Minibinder design against a DUF2383 domain-containing protein

The starting design was a 63-residue minibinder, two helices joined by an acidic loop, that lay against a mostly helical site on a DUF2383 domain-containing protein from Sphingomonadaceae. All structures and effects described here are model predictions, untested by experiment.

Target: MDRNPALVRSLNRLIATLSDTIAQYDAAAEHAHSYGAYAEYARDIAMRRAIVRQLGATVTDLGGAPRRGGTVRGWIKTRFIHLYGIGVGNELFALRLFEHEERQLISCIEALVVNDDVPVALRHELAEVVGQLDEELTRLEWFHRGASEGTSIAC

Starting design: MSKKTKEEALDDLFFEFNEKADETFEDEDDDEEGSPDWLEALEKAIKILEAMIKIVKEVMEKN

Folding the sequences together gives this model.
């Protein structure tokens, strides 16, 4: 029996969102503009898979069924990244998308971190996830700024 | 410079479609993959993707 159905729903939404971003990072890696970008996307995928496993275990411990797969919203965004990559030849649209979505994801997790109805051990775990995502957002902003400045330099 | 303008225009277009996807599917993120509701949402997504491809073709032909 599901011990905390609202929390299970929230965690499963996070799992679905992370699953979407894993697929999106994989699409971005396929079209990466440099090896450094590719390596960063691969690192992010591994980190996110670990977080998904962690959240899935927590859902199970709460008596819920861990979410399988992502969303239709995420599915279409993966298609956008591929279409851009085929048409333009790189993944730079995805960097803008990732920065935007990462801020939203961090905000959603932070709401759980401060929610008194969430067990304190889980709040600490989620705070660590926020820290990991914040560090990644900083690196993404660096890559996006560097790629944009390289593109913007006039001849 | 025309290369910058073309890439910038496509980047903005793709982000606009990303925002449309967020608005269109926000209430459907809880649908389990493969469920009837999920499949209905996928039908909408395919129509959006078809419209997007049409517009991208037009931009690529002009630029």
């Amino acid at each position: 029996m599901d011990r905390n159905p609202a929390l299970v729903r929230s965690l499963n939404r996070l799992i679905a969102t992370l699953s979407d971003t894993i697929a999106q990072y994989d699409a971005a890696a396929e079209h990466a503009h440099s090896y450094g970008a590719y390596a960063e996307y691969a690192r992010d995928i591994a980190m996110r898979r670990a977080i998904v496993r962690q959240l899935g275990a927590t859902v199970t411990d709460l008596g819920g069924a861990p979410r399988r797969g992502g969303t239709v919203r995420g599915w279409i965004k993966t298609r956008f990244i591929h279409l851009y990559g085929i048409g333009v030849g790189n993944e730079l649209f995805a960097l803008r998308l990732f920065e935007h979505e990462e801020r939203q994801l961090i905000s959603c997790i932070e709401a759980l971190v401060v929610n008194d109805d969430v067990p304190v051990a889980l709040r600490h775990e989620l705070a660590e996830v926020v820290g990991q995502l914040d560090e990644e957002l900083t690196r993404l902003e660096w890559f996006h700024r560097g790629a944009s400045e390289g593109t913007s330099i006039a001849c | 410079m025309s290369k910058k303008t073309k890439e910038e225009a496509l980047d903005d277009l793709f982000f606009e479609f990303n925002e449309k996807a967020d608005e269109t599917f926000e209430d459907e993120d809880d649908d389990e993959e493969g469920s009837p509701d999920w499949l209905e949402a996928l039908e909408k997504a395919i129509k959006i993707l078809e419209a997007m491809i049409k517009i991208v073709k037009e931009v690529m032909e002009k630029n």

The binder's first helix ran along the target's Phe80, Tyr84 and Phe93 and the basic Arg73, Lys77 and Arg96. Its second helix covered the target's Val72, Trp75, Ile76 and Leu83, while its loop reached toward the target's Arg13 and Arg67. Each mutant was made from, and compared with, the best design so far. Residues below are the binder's unless assigned to the target.

1. Phe14Ile/Ala41Val changed both helices. Phe14 had packed against the target's Phe80, Leu83, Tyr84 and Phe93, and Ala41 against the target's Val72. The pair was predicted to be strongly deleterious. No reliable bound arrangement emerged, so new contacts could not be read. Isoleucine may have filled the aromatic patch poorly, or valine may have crowded a tight spot.

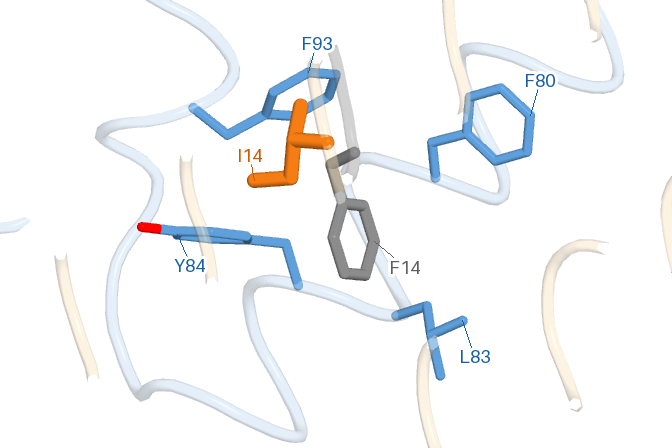
Phe14Ile laid onto the earlier design's pose near target Phe80, Leu83, Tyr84 and Phe93, with the old side chain gray, the new one orange and target residues blue. Only one of the repeated predictions is pictured each time, with dashes for its possible hydrogen bonds; the text goes by what most predictions agree on, which may be fewer bonds.

2. Asp12Ser/Asp22Tyr removed two acids from the first helix. Asp12 had formed a salt bridge with the target's Arg96, and Asp22 with the target's Arg73 and Lys77. The prediction was strongly deleterious. Ser12 made no stable contact, Tyr22 merely packed against Arg73, and Phe15 came away from Arg96. Lost charge pairing was the likely cause, though the share of each change was unclear.

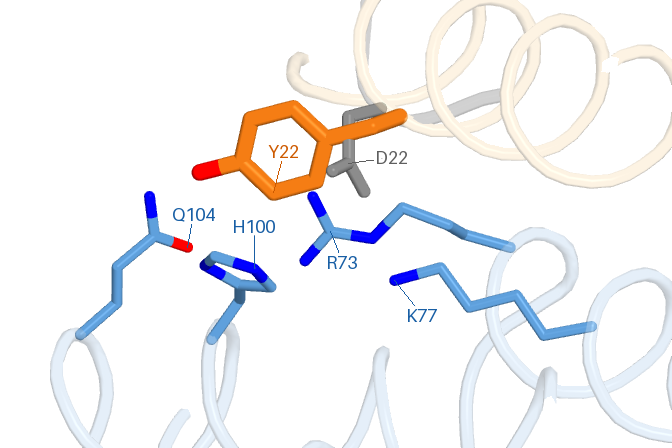
Asp22Tyr with target Arg73, Lys77, His100 and Gln104.

3. Phe17Tyr/Ala21Thr added two hydroxyl groups to the first helix. Phe17 had rested on the target's Phe80, while Ala21 only grazed the target's Arg73, Ile76, Lys77 and Phe80. This mutant was predicted to be deleterious. Tyr17 kept the Phe80 contact and Thr21 pressed on Arg73 and Ile76, but the loop lost its backbone hydrogen bonds to the target's Arg67 and its salt bridge to Arg73. The extra bulk may have shifted the binder.

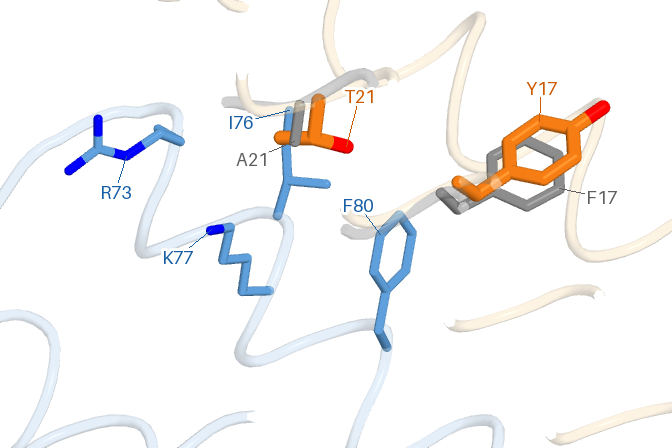
Ala21Thr and Phe17Tyr with target Arg73, Ile76, Lys77 and Phe80.

4. Asp12Gly/Trp38Phe replaced the acid paired with the target's Arg96 and the second-helix tryptophan lying on the target's Val72. Together the changes were predicted to be strongly deleterious. Phe38 still reached Val72, but Gly12 had no lasting contact. Despite some new packing elsewhere, Asp29 let go of the target's Arg67, Thr71 and Arg73. Glycine removed a charge and tends to weaken helices, although the smaller ring could also have mattered.

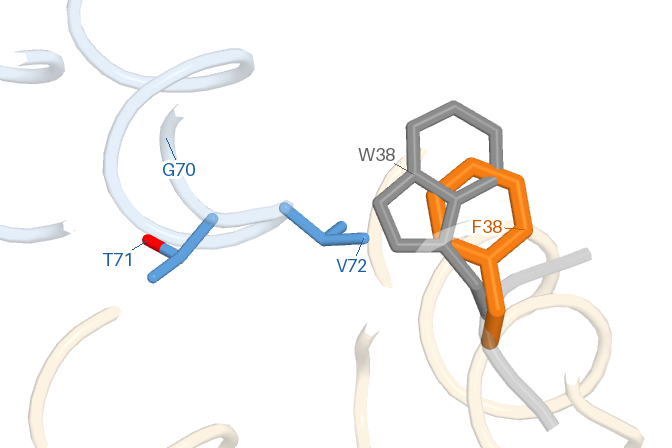
Trp38Phe with target Gly70, Thr71 and Val72.

5. Asp11Met altered a first-helix residue that had made a salt bridge with the target's Arg96. It was predicted to be beneficial, and the mutant became the best design so far. Met11 packed against the target's Tyr84, Leu92, Phe93 and Arg96. The long, flexible side chain probably extended the hydrophobic patch beside Phe14, gaining more than the salt bridge had provided.

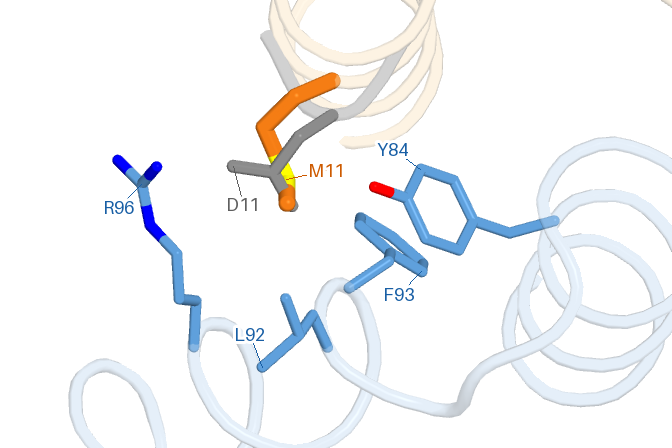
Asp11Met with target Tyr84, Leu92, Phe93 and Arg96.

6. Glu7Leu/Ala41Val was built on the Met11 design. Glu7, early in the first helix, had touched the target's Val88, and Ala41 the target's Val72. A strongly deleterious effect was predicted, again without a dependable pose. The change shared with mutant 1 was Ala41Val, which suggested little room for a branched side chain there, but it was never tried alone.

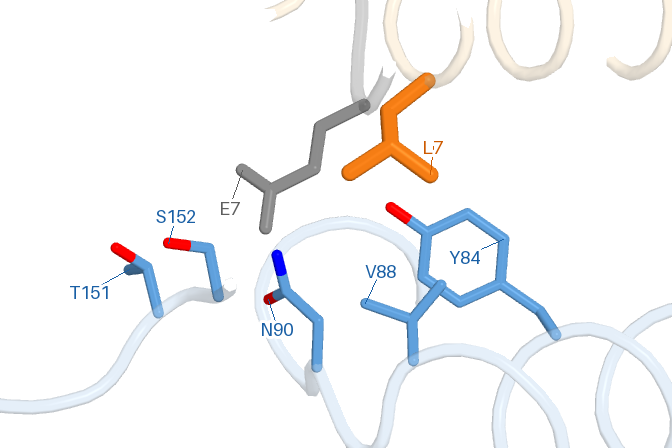
Glu7Leu with target Tyr84, Val88, Asn90, Thr151 and Ser152.

7. Ala21Leu enlarged a first-helix residue that had only brushed the target's Arg73, Ile76 and Phe80. The change was predicted to be deleterious. Leu21 packed against all of these and the target's Lys77, but Asn18, Ala45 and Ile48 lost their packing on the target's Lys77, Trp75 and Ile76, respectively. Leucine seemed to act as a wedge, making its own contacts at its neighbors' expense.

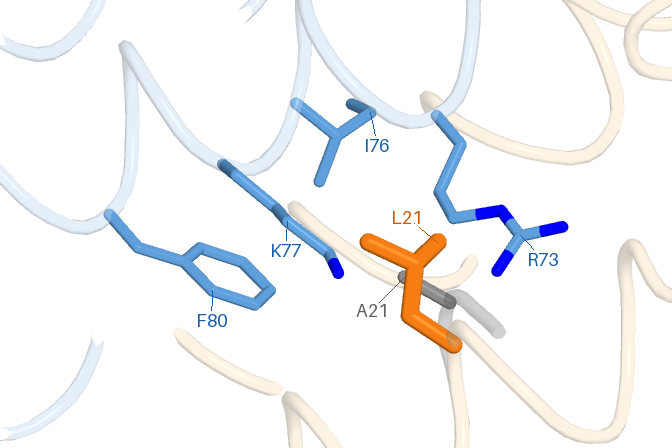
Ala21Leu with target Arg73, Ile76, Lys77 and Phe80.

8. Asp30Glu/Glu32Leu lay in the loop, where Asp30 had paired with the target's Arg13 and Glu32 had skimmed the target's Arg67 and Arg68. The result was predicted to be deleterious. Glu30 lost the salt bridge, and Leu32 found no stable partner. Glu28 moved onto the target's Thr71 and Val72 as Asp29 left Arg67 and Thr71, so the loop may have settled into a less favorable shape.

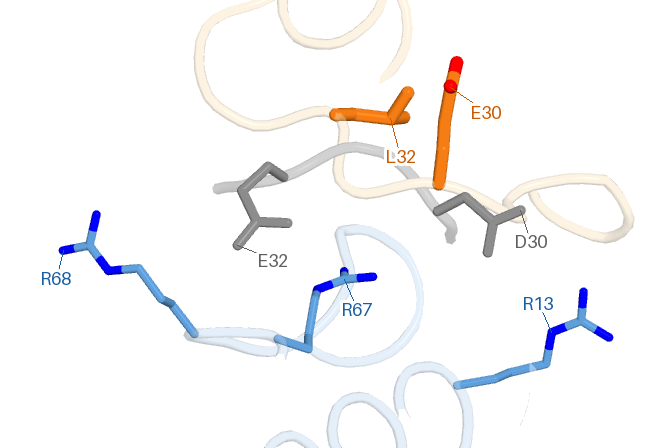
Asp30Glu and Glu32Leu with target Arg13, Arg67 and Arg68.

9. Lys4Ala/Phe14Glu changed a first-helix lysine with no regular target contact and the phenylalanine set among the target's Phe80, Leu83, Tyr84 and Phe93. This combination was predicted to be strongly deleterious. Ala4 stayed clear of the target. Glu14 kept Tyr84 and Phe93, with a backbone hydrogen bond involving Tyr84, but lost Phe80 and Leu83, and Asn18 detached from the target's Lys77. A charge in this hydrophobic patch was the likelier cause.

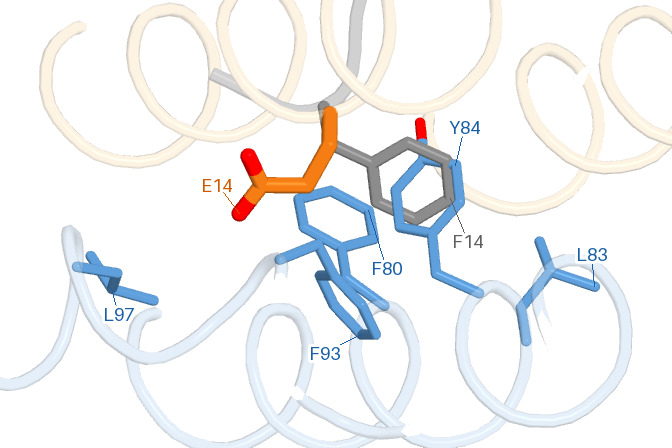
Phe14Glu with target Phe80, Leu83, Tyr84, Phe93 and Leu97.

10. Asp31Ser/Met52Thr combined a loop change with one in the second helix. Asp31 had made a backbone hydrogen bond with the target's Arg67, and Met52 had packed on the target's Phe80 and Leu83. Predicted to be beneficial, this mutant took over as the best design so far. Ser31 kept the hydrogen bond, and Thr52 touched only Phe80. The contacts did not explain the gain, and neither change could be credited alone.

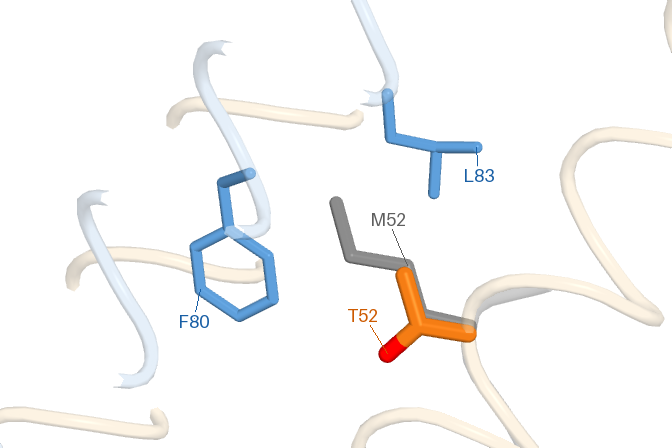
Met52Thr with target Phe80 and Leu83.

11. Ala21Leu was repeated in the design carrying Met11, Ser31 and Thr52, where Ala21 still sat lightly against the target's Arg73, Ile76 and Phe80. Here it was predicted to be strongly deleterious. Leu21 packed on the target's Arg73, Ile76 and Lys77, and Phe14 gained the target's Leu97. However, Met11, Phe15 and Ala45 lost the target's Leu92, Phe93 and Trp75, respectively, again suggesting that bulk displaced both helices.

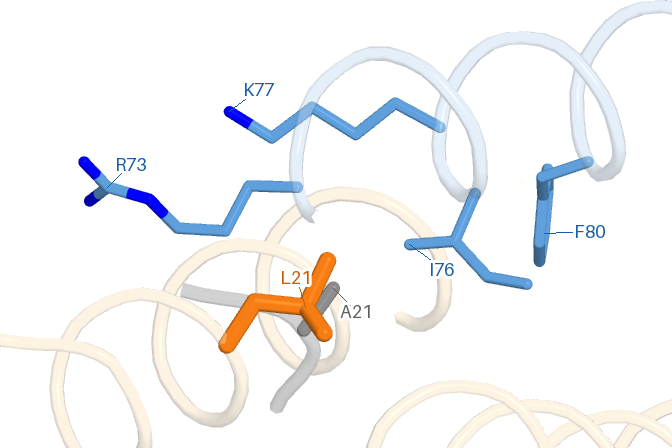
Ala21Leu with target Arg73, Ile76, Lys77 and Phe80.

12. Asp30Val/Leu49Met replaced the loop's partner for the target's Arg13 and a second-helix leucine lying on the target's Trp75 and Arg79. The predicted effect was neutral, so neither change was kept. Val30 hardly reached Arg13, while Met49 packed on the target's Ile76, Arg79 and Phe80. Either the salt bridge mattered little or the new packing offset its loss.

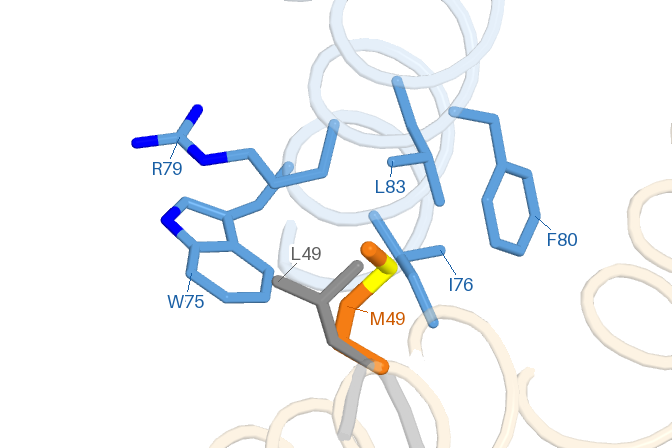
Leu49Met with target Trp75, Ile76, Arg79, Phe80 and Leu83.

13. Leu42Gln put a polar side chain where the second helix had rested on the target's Trp75. It was predicted to be neutral and was not carried forward. Gln42 made only glancing contact with the target's Val72 and Trp75, and Leu49 shifted from Trp75 to the target's Phe80. Position 42 appeared to be peripheral.

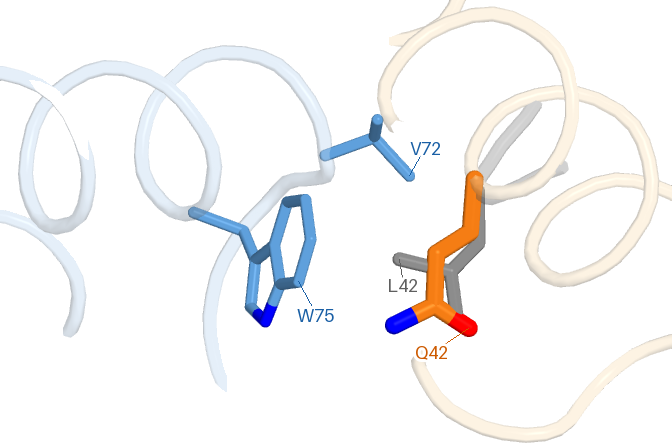
Leu42Gln with target Val72 and Trp75.

14. Ala21Tyr/Trp38Tyr replaced the alanine near the target's Arg73, Ile76 and Phe80 and the tryptophan on the target's Val72. The outcome was predicted to be strongly deleterious. Tyr38 retained Val72, but Tyr21 held no consistent contact, and Leu10, Met11 and Asn18 lost packing on the target's Val88, Leu92 and Lys77, respectively. The ring at 21 probably did not fit, though the change at 38 may have contributed.

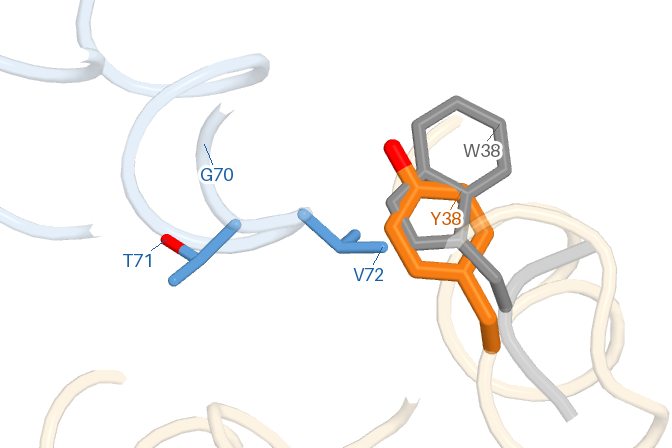
Trp38Tyr with target Gly70, Thr71 and Val72.

15. Asp22Met changed the first-helix acid that bridged the target's Arg73 and Lys77 while lying near the target's like-charged Glu101. On its own, it was predicted to be strongly deleterious. Met22 only packed against Arg73. As with tyrosine in mutant 2, packing apparently could not replace the salt bridges, even with any repulsion from Glu101 removed.

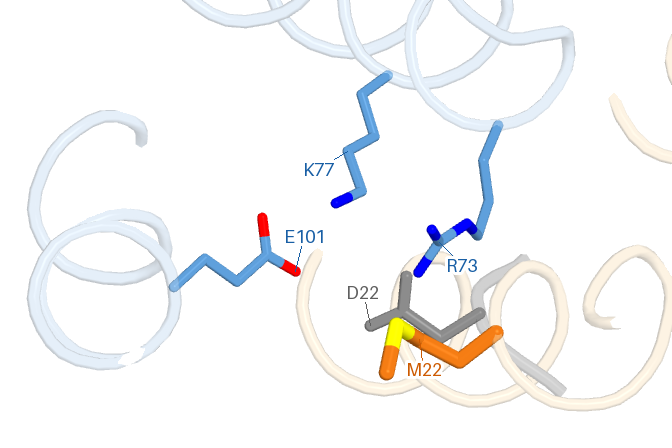
Asp22Met with target Arg73, Lys77 and Glu101.

16. Asp29Ala trimmed a loop residue that had a salt bridge to the target's Arg73, packing on the target's Thr71 and a backbone hydrogen bond with the target's Arg67. The change was predicted to be neutral and was not retained. Ala29 kept only the hydrogen bond, while Glu28 gained packing and a hydrogen bond at the target's Val72, perhaps compensating.

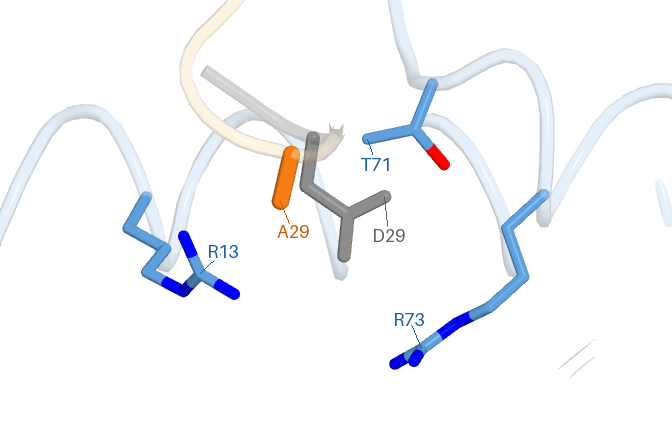
Asp29Ala with target Arg13, Thr71 and Arg73.

The best design overall was mutant 10, carrying Asp11Met/Asp31Ser/Met52Thr. Together these changes were predicted to be strongly beneficial relative to the start, and the interface was modelled with confidence.

Final design: MSKKTKEEALMDLFFEFNEKADETFEDEDDSEEGSPDWLEALEKAIKILEATIKIVKEVMEKN

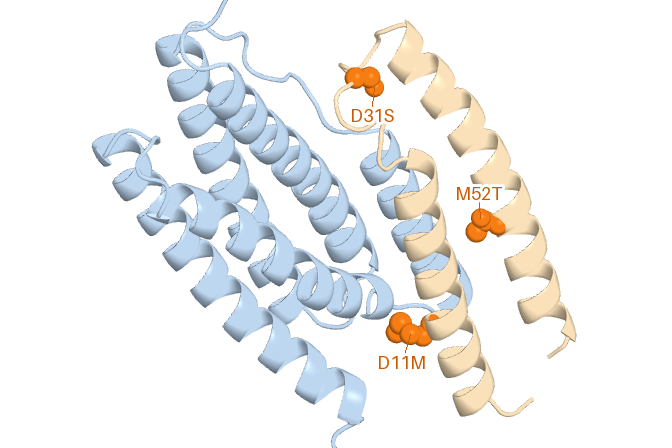
The final complex, with the target pale blue, the binder pale orange and the side chains that differ from the start as orange spheres.

Against this target, the predictions favored a hydrophobic core on the first helix, with methionine at 11 and phenylalanine at 14 covering the target's Phe80, Leu83, Tyr84, Leu92 and Phe93. They also favored aspartate at 22, facing the target's Arg73 and Lys77, and a small alanine at 21. Keeping Asp12, Trp38 and Ala41 looked prudent, although these were changed only in pairs. Ser31 and Thr52 were favored together, while positions 29, 30, 42 and 49 tolerated some substitutions. The things to avoid were bulk at 21, loss of the acid at 22 and, less certainly, a charge at 14 or branching at 41.